# Mutating a nanobody against a bacterial PhnB-like domain-containing protein

Target, a bacterial PhnB-like domain-containing protein: MPRISTYVNFPGNAEEAFLFYQSIFKTEFVNGIQRFGELPVDENQPPVPDSIQHMVLHIELPLLNDHILMASDAPAELGFSVSTGNNMHICVEPDSKEEAQRIFDGLSDGAVITMPIQDMFWGAYYGTLTDQFGINWMITFTAK

Starting nanobody (numbered sequentially along the chain): EVQLVESGGGLVQAGGSLRLSCVASGITLGFLGVAWYRQPPGNERDWVATILVGLISYADSVKGRFTVSRDNAKNTLYLQMNSLEPEDTATYYCWDIQNNIWGQGTLVTVSS

Predicted complex (target, then binder):
């Protein structure tokens, strides 16, 4: 079945981010959290470094309408330096103004609000923010 | 049987090139993460390169000379090694991070 999903890399705090998103979107993780150190280590093979064992190898959270937000941590120990940009947004269009307000308010905790959610001249209830983890969001609702 | 098998190692003169392959059998090569490590004679394993979802990174000592890639249709991880130096002499191991399985290694010897 065709679908679109969003995959995000975090510098080591994917679990914190996804617990935050879960509290807002009120959904359940798909198959829990898969961690770098979760599988047994063969005595004859090198162990997973202690510093990354707790980090997220894979996590999935349903948002709206079966859209899945997915992530992994990209540890510095494996050579990564995660940076955030300003040119991509996750756009959320709930079924009501009340849900748009609730979701915007939830995401606003620790955020930089780039456009306070408000009625816009084109008829949408619309706002934008960069959340505390550096992810950019647009929240919009248009009555039919 | 589930295993990773590295191949393509051998003796090469400095400045030369080799392409290593790591073929997964009995399992699909882990989508979420794979890596190359190397163990120089008498030393510990050192990190070489990693592919995670959406990201690739290299150790500073190999940047610009080595390229990691994967071919999911062939269930294979590759390491293209160019401009080889004697310091690259090591046994090279692939690591399927998702499934936490290592290969047995392939020896690369770079002579001056």
């Amino acid at each position: 079945m065709p679908r679109i999903s969003t995959y995000v890399n975090f510098p080591g705090n994917a679990e914190e981010a996804f617990l935050f998103y879960q509290s807002i979107f009120k959904t359940e993780f798909v198959n829990g959290i898969q961690r770098f150190g979760e599988l047994p280590v063969d005595e004859n093979q090198p162990p997973v470094p202690d510093s990354i064992q707790h980090m997220v190898l894979h996590i999935e959270l349903p948002l709206l309408n079966d859209h899945i937000l997915m992530a992994s941590d990209a540890p510095a120990e494996l050579g990564f330096s995660v940076s955030t940009g300003n040119n991509m947004h996750i756009c959320v269009e709930p079924d009501s103004k009340e849900e748009a307000q609730r979701i915007f308010d939830g995401l606003s905790d620790g955020a930089v609000i780039t456009m306070p959610i408000q009625d816009m001249f084109w008829g949408a209830y619309y706002g934008t923010l960069t959340d505390q983890f550096g992810i950019n969001w647009m929240i919009t609702f248009t009555a039919k | 049987e589930v295993q990773l098998v590295e191949s393509g190692g051998g003796l090469v003169q400095a400045g030369g090139s080799l392409r290593l392959s790591c073929v997964a059998s009995g399992i699909t090569l882990g989508f979420l993460g794979v890596a190359w490590y190397r163990q120089p004679p008498g030393n510990e394993r050192d990190w070489v390169a990693t592919i995670l979802v959406g990201l690739i990174s290299y150790a500073d000592s190999v940047k610009g000379r080595f390229t990691v890639s994967r071919d999911n249709a062939k269930n294979t991880l590759y390491l293209q090694m160019n401009s080889l130096e004697p310091e690259d002499t090591a046994t090279y191991y692939c690591w399927d991070i998702q499934n936490n399985i290592w290969g047995q290694g392939t020896l690369v010897t770079v002579s001056s």

All structures and binding effects here came from computation rather than measurement.

## Val53→Gly

Binder Val53, in CDR2, rested against target Tyr7 and made a backbone hydrogen bond to Asn9. Glycine ranked lower than the starting design, which stayed the running best. The complex could not be modelled reliably, so the cause was unclear.

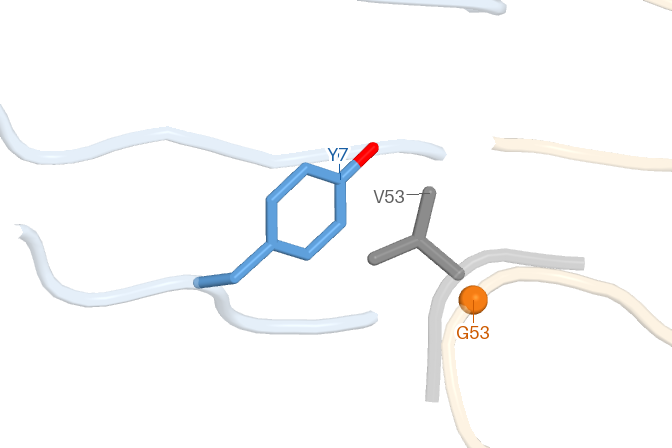
Val53→Gly beside target Tyr7, with the old side chain gray, the new one orange and target residues blue. In every panel, a dashed line is a polar contact in that particular model; the text follows the consensus of the predictions, so the two can differ.

## Asn100→Lys

In CDR3, Asn100 touched target Leu39 and hydrogen-bonded to the Pro40 backbone. Lysine left the prediction about level and was not kept. It reached target Glu38 and the Arg35 backbone instead, while binder Thr50 lost its hydrogen bond to target Leu78. Gains and losses may have cancelled.

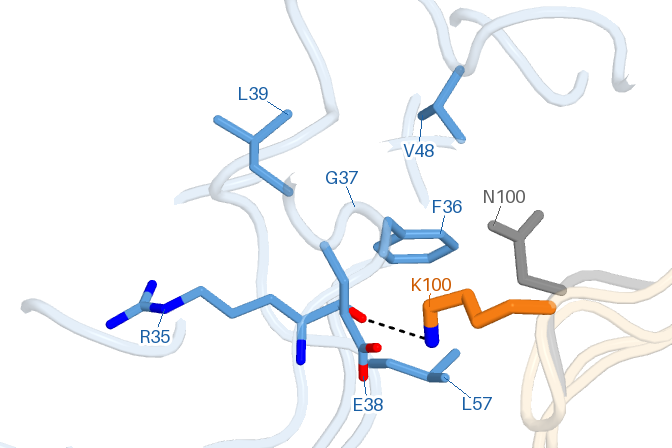
Asn100→Lys with target Arg35, Glu38 and Leu39.

## Leu32→Arg + Leu55→Met + Ser57→Ala

CDR1's Leu32 lay against target Leu57 and His58. In CDR2, Leu55 touched target Asn9 and Phe80, while Ser57 met Gly79 and Phe80 and hydrogen-bonded to the Gly79 backbone.

The trio came out ahead in the prediction and became the running best. All three positions kept their packing partners; Arg32 added a hydrogen bond to target His58, and Ala57 gave up the serine's. Arginine's long stem and polar tip plausibly suited its mixed surroundings, but no mutation could be credited individually.

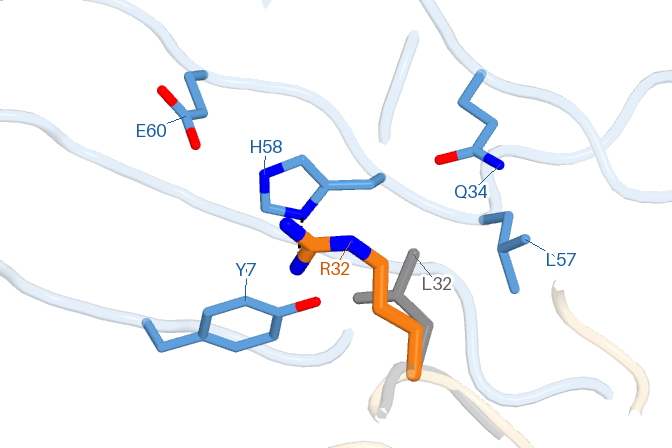
Leu32→Arg with target Gln34, Leu57 and His58.

## Val53→Gly

In the new running best, Val53 still met target Tyr7 and bonded to Asn9 through its backbone. This time glycine ranked about the same, and valine stayed. Gly53 had no persistent target contact, suggesting that this design depended little on the position.

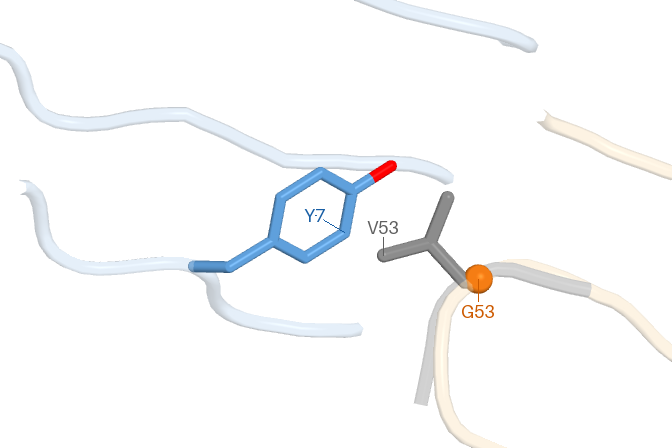
Val53→Gly next to target Tyr7.

## Arg32→Phe + Leu52→His + Ala57→Leu

Arg32 contacted target Leu57 and His58, hydrogen-bonding to the latter. In CDR2, Leu52 touched target Ala74 and Phe80, and Ala57 sat against Gly79 and Phe80.

The calculation strongly disfavored this variant and gave no dependable binding mode. A lost hydrogen bond, a polar ring in a nonpolar patch and crowding at binder position 57 were all possible causes.

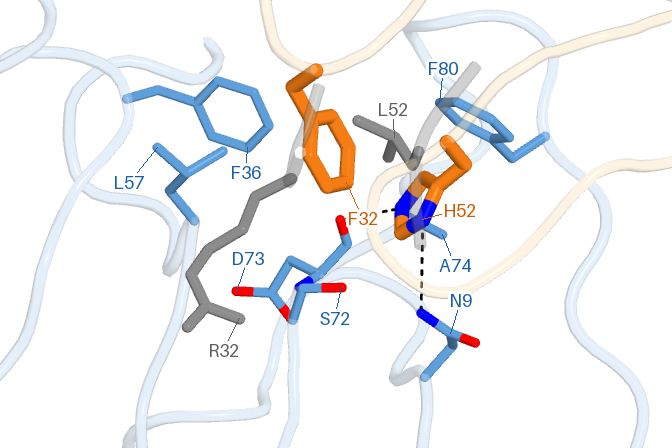
Leu52→His and Arg32→Phe with target Leu57, Ala74 and Phe80.

## Gln98→Met

Gln98, in CDR3, leaned on target Leu57. Methionine was predicted to impair binding. The placement of the binder became uncertain, so contacts could not explain why a nonpolar replacement fared worse beside a leucine.

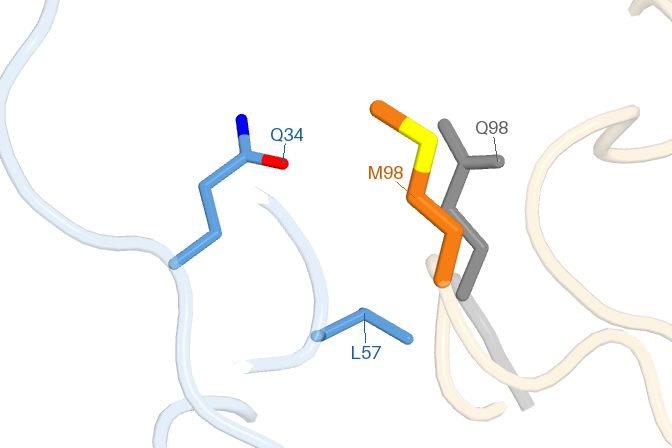
Gln98→Met near target Gln34 and Leu57.

## Val53→Pro

Val53 supplied the contact with target Tyr7 and the backbone bond to Asn9. Proline made no appreciable difference to the ranking and was not adopted. Both interactions survived, suggesting that the loop could accommodate its rigid ring.

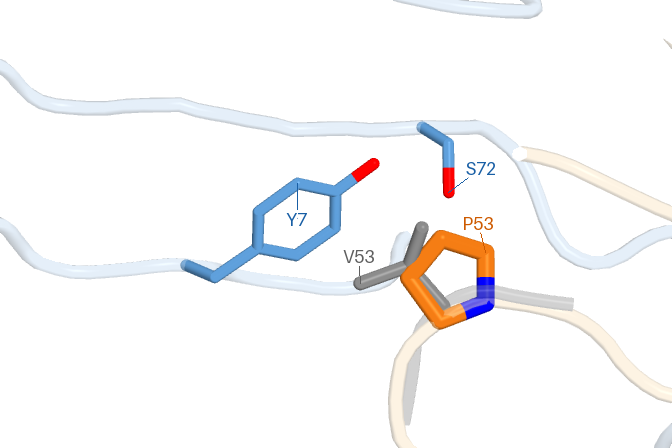
Val53→Pro with target Tyr7 and Ser72.

## Leu52→Phe

Leu52 nestled against target Ala74 and Phe80. With phenylalanine, the design was less likely to bind, by the model. The ring kept those partners and added target Phe36, Leu57 and Ser72, but binder Arg32 and Gln98 both lost touch with Leu57. The extra bulk may have displaced useful neighbors.

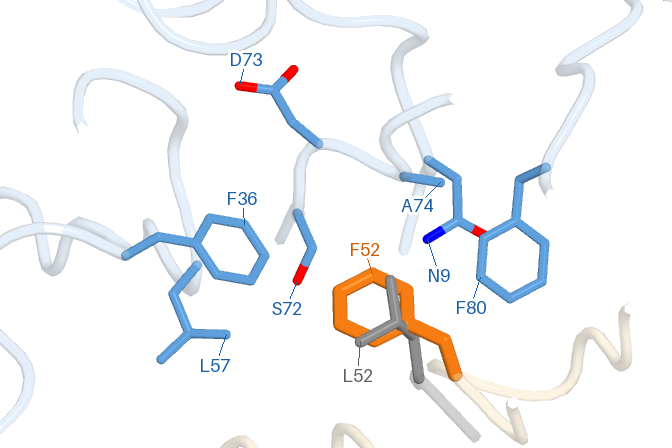
Leu52→Phe among target Phe36, Leu57, Ser72, Ala74 and Phe80.

## Arg32→Pro

Arg32 lay along target Leu57 and His58, with a hydrogen bond to the histidine. Proline ranked far lower, and no trustworthy arrangement emerged. It has neither arginine's reach nor its hydrogen-bond donors, and its restricted backbone may also have distorted CDR1.

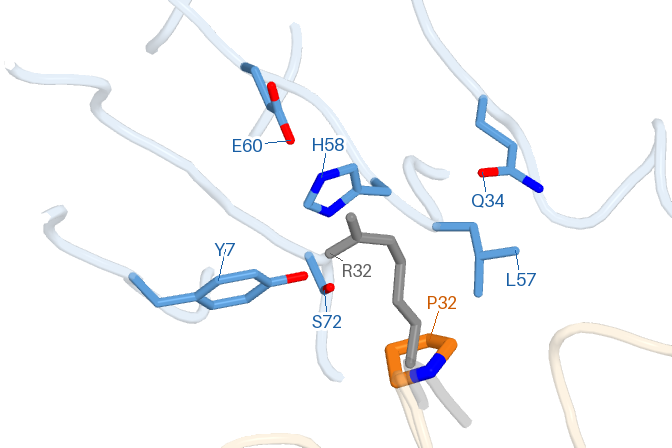
Arg32→Pro facing target Gln34, Leu57 and His58.

## Asn99→Phe

CDR3's Asn99 only grazed target Leu39. Phenylalanine was predicted to improve binding, and this variant became the running best.

Phe99 settled against target Leu39 and Val41 and formed a backbone-to-backbone hydrogen bond with Val41. Binder Ile101 also reached Val41, Asn100 bonded to the target's Pro46 backbone, and Arg32 bonded to target Gln34, although binder Trp102 left Pro46. The aromatic ring probably covered two greasy side chains that asparagine had left underused, helping align the two loops.

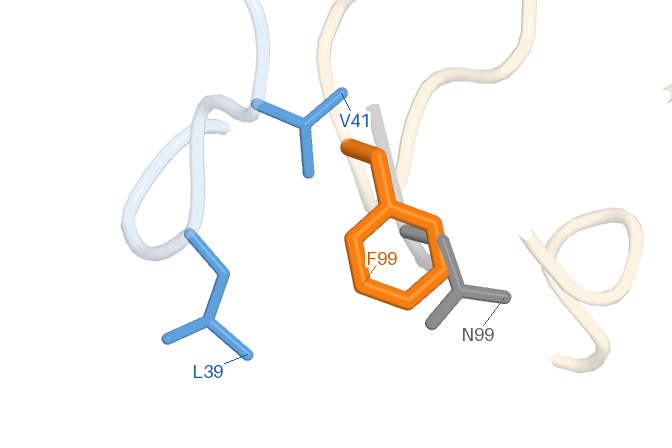
Asn99→Phe with target Leu39 and Val41.

## Ile27→Leu

Ile27, in CDR1, had no lasting contact with the target. The calculation was essentially indifferent to leucine, so isoleucine remained. Leu27 just brushed target Val41, presumably too lightly to matter.

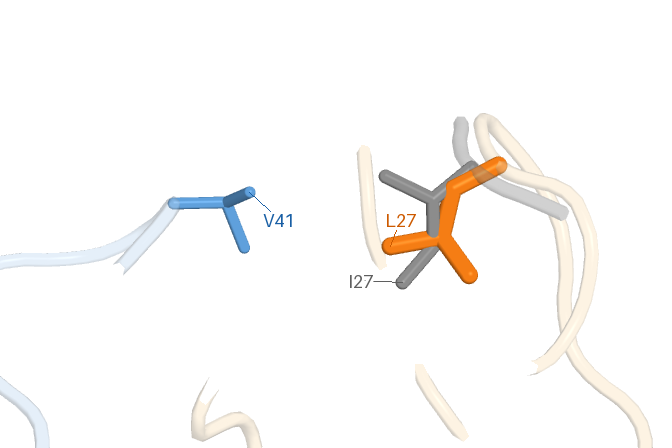
Ile27→Leu near target Val41.

## Ile97→Leu + Asn100→Tyr + Ile101→Val

Within CDR3, Ile97 touched target Phe36 and Leu78, Asn100 met Val48 and bonded to the Pro46 backbone, and Ile101 touched Val41 and Gln45.

Together the mutations came out far behind in the prediction. Leu97 kept target Phe36, lost Leu78 and gained a backbone bond with Gly37. Tyr100 spread over target Gly37 and Pro46 through Pro49 without asparagine's hydrogen bond, while Val101 kept its partners. Binder Phe99 lost its backbone bond with Val41, so CDR3 may have shifted unfavorably, though no single mutation could be blamed.

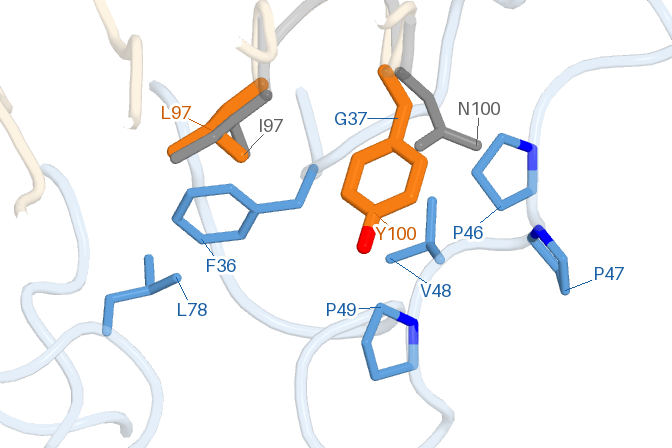
Asn100→Tyr and Ile97→Leu with target Phe36, Gly37, Pro46, Val48 and Leu78.

## Val53→Gly

With Phe99 now in place, Val53 still touched target Tyr7 and made its backbone bond to Asn9. Here the calculation favored glycine, which joined the running best.

Gly53 kept the Asn9 bond but lost Tyr7. Binder Arg32 also lost its bond to target Gln34, and binder Met55 and Trp95 left target Val82 and Pro49, respectively. These losses did not explain the gain. Having ranked lower, level and higher in three backgrounds, this mutation appeared to depend on the rest of the binder.

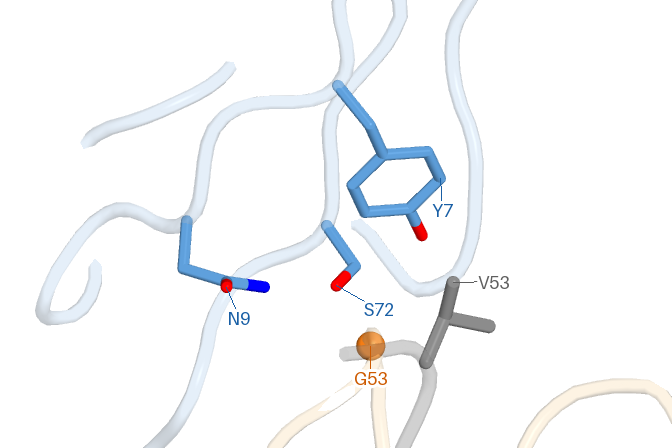
Val53→Gly with target Tyr7, Asn9 and Ser72.

## Gln98→Met

By now Gln98 contacted target Gln34 as well as Leu57. Methionine ranked far lower, again without a credible model of the complex. Two setbacks suggested that glutamine's polar amide or its shape mattered, although no hydrogen bond from it was evident.

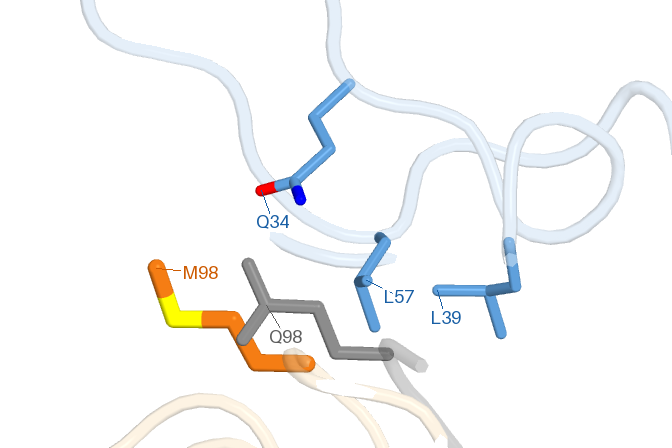
Gln98→Met with target Gln34, Leu39 and Leu57.

## Thr50→Val + Leu52→Val + Phe99→Trp

CDR2's Thr50 touched target Leu78 and Phe80 and hydrogen-bonded to the Leu78 backbone. Leu52 met target Phe36, Ala74 and Phe80, while Phe99 covered Leu39 and Val41 and held the backbone bond to Val41.

By the model, this combination was much less likely to bind. Val50, lacking a hydroxyl, retained only target Phe80, and the shorter Val52 lost Ala74. Trp99 merely skimmed Leu39, and binder Asn100 lost its bond to target Pro46. Both CDR2 and CDR3 seemed to loosen, but the mutations' separate effects were unknown.

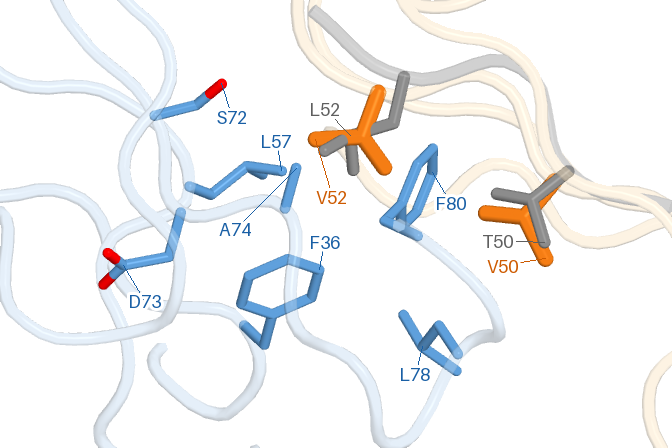
Leu52→Val and Thr50→Val with target Phe36, Ala74, Leu78 and Phe80.

## Thr50→Ser

Thr50 combined a hydrogen bond to the target's Leu78 backbone with packing against Leu78 and Phe80. Serine was disfavored by the calculation. The same contacts remained, so they offered no explanation; threonine's methyl group may have filled space or held the hydroxyl in position.

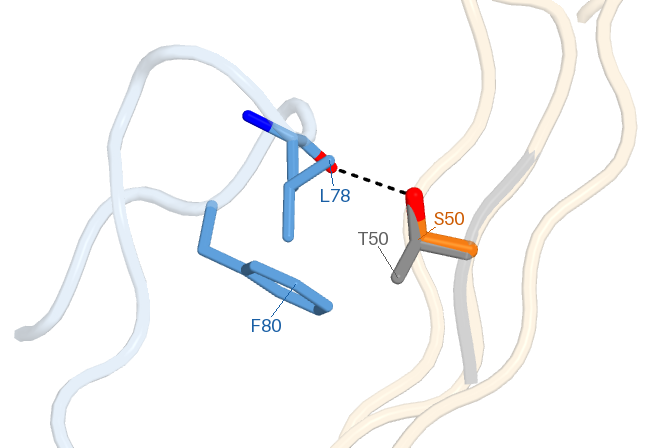
Thr50→Ser beside target Leu78 and Phe80.

## Phe99→Arg

Phe99 rested on target Leu39 and Val41, its backbone bonded to Val41. Arginine was predicted to impair binding severely, and the binder could not be placed with confidence. A flexible, charged side chain was probably a poor match for this hydrophobic patch.

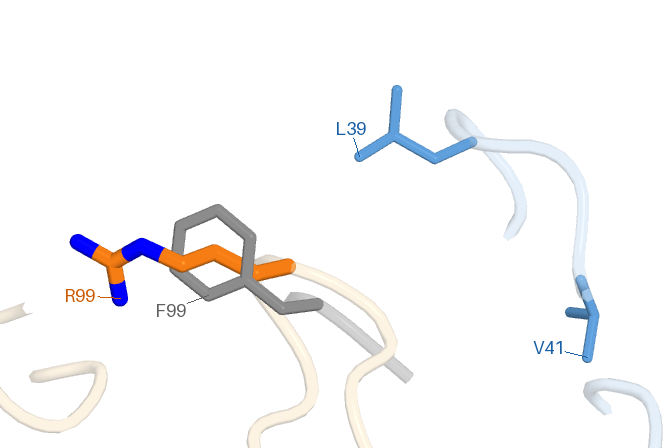
Phe99→Arg with target Leu39 and Val41.

## Leu52→His

Leu52 sat among target Phe36, Ala74 and Phe80. Histidine on its own came out behind in the prediction. It kept all three partners and added a hydrogen bond to the target's Asp73 backbone, but binder Phe99 and Val2 lost their hold on target Val41. As with phenylalanine, a ring here seemed to gain local contacts at the expense of others.

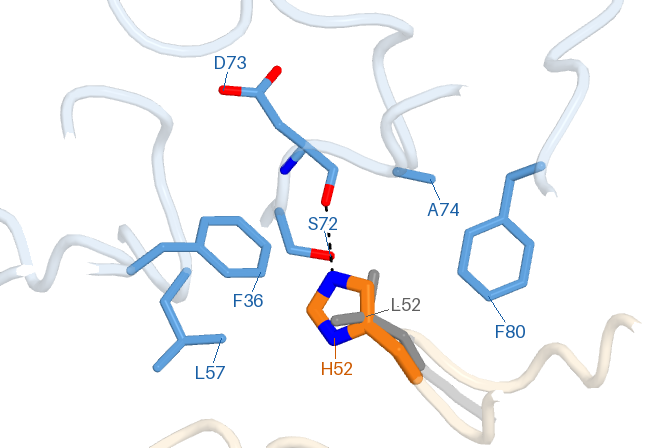
Leu52→His with target Phe36, Asp73, Ala74 and Phe80.

## The best design and what the target wants

The overall best carried Leu32→Arg + Val53→Gly + Leu55→Met + Ser57→Ala + Asn99→Phe. It ranked far higher than the start, with moderate confidence in its predicted interface.

Final sequence: EVQLVESGGGLVQAGGSLRLSCVASGITLGFRGVAWYRQPPGNERDWVATILGGMIAYADSVKGRFTVSRDNAKNTLYLQMNSLEPEDTATYYCWDIQFNIWGQGTLVTVSS

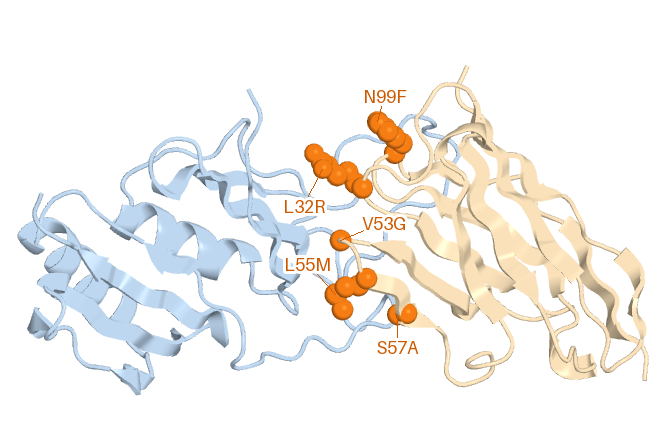
The final complex, with the target pale blue, the binder pale orange and side chains that differ from the start as orange spheres.

The predictions favored a binder that engages three mostly nonpolar patches. Over target Leu39 and Val41, they favored phenylalanine at binder position 99, with its backbone bonded to Val41 and with Asn100 and Ile101 alongside. Arginine there was strongly disfavored.

Around target Phe36, Ala74 and Leu78 through Phe80, they favored threonine at binder position 50, offering both a hydroxyl and a methyl group, and leucine rather than a ring at 52. Binder Trp47, Met55, Ala57, Trp95 and Ile97 completed this surface, though none was tested alone.

At target Leu57 and His58, they favored long side chains with polar ends: Arg32, which arrived in a group of mutations, and Gln98. Proline at binder position 32 and methionine at 98 were changes to avoid. Glycine at binder position 53, with a backbone bond to target Asn9, was favored only once Phe99 was present.

Overall, the predictions disfavored extra local contacts that came at the cost of the existing grip on target Val41 or Leu57.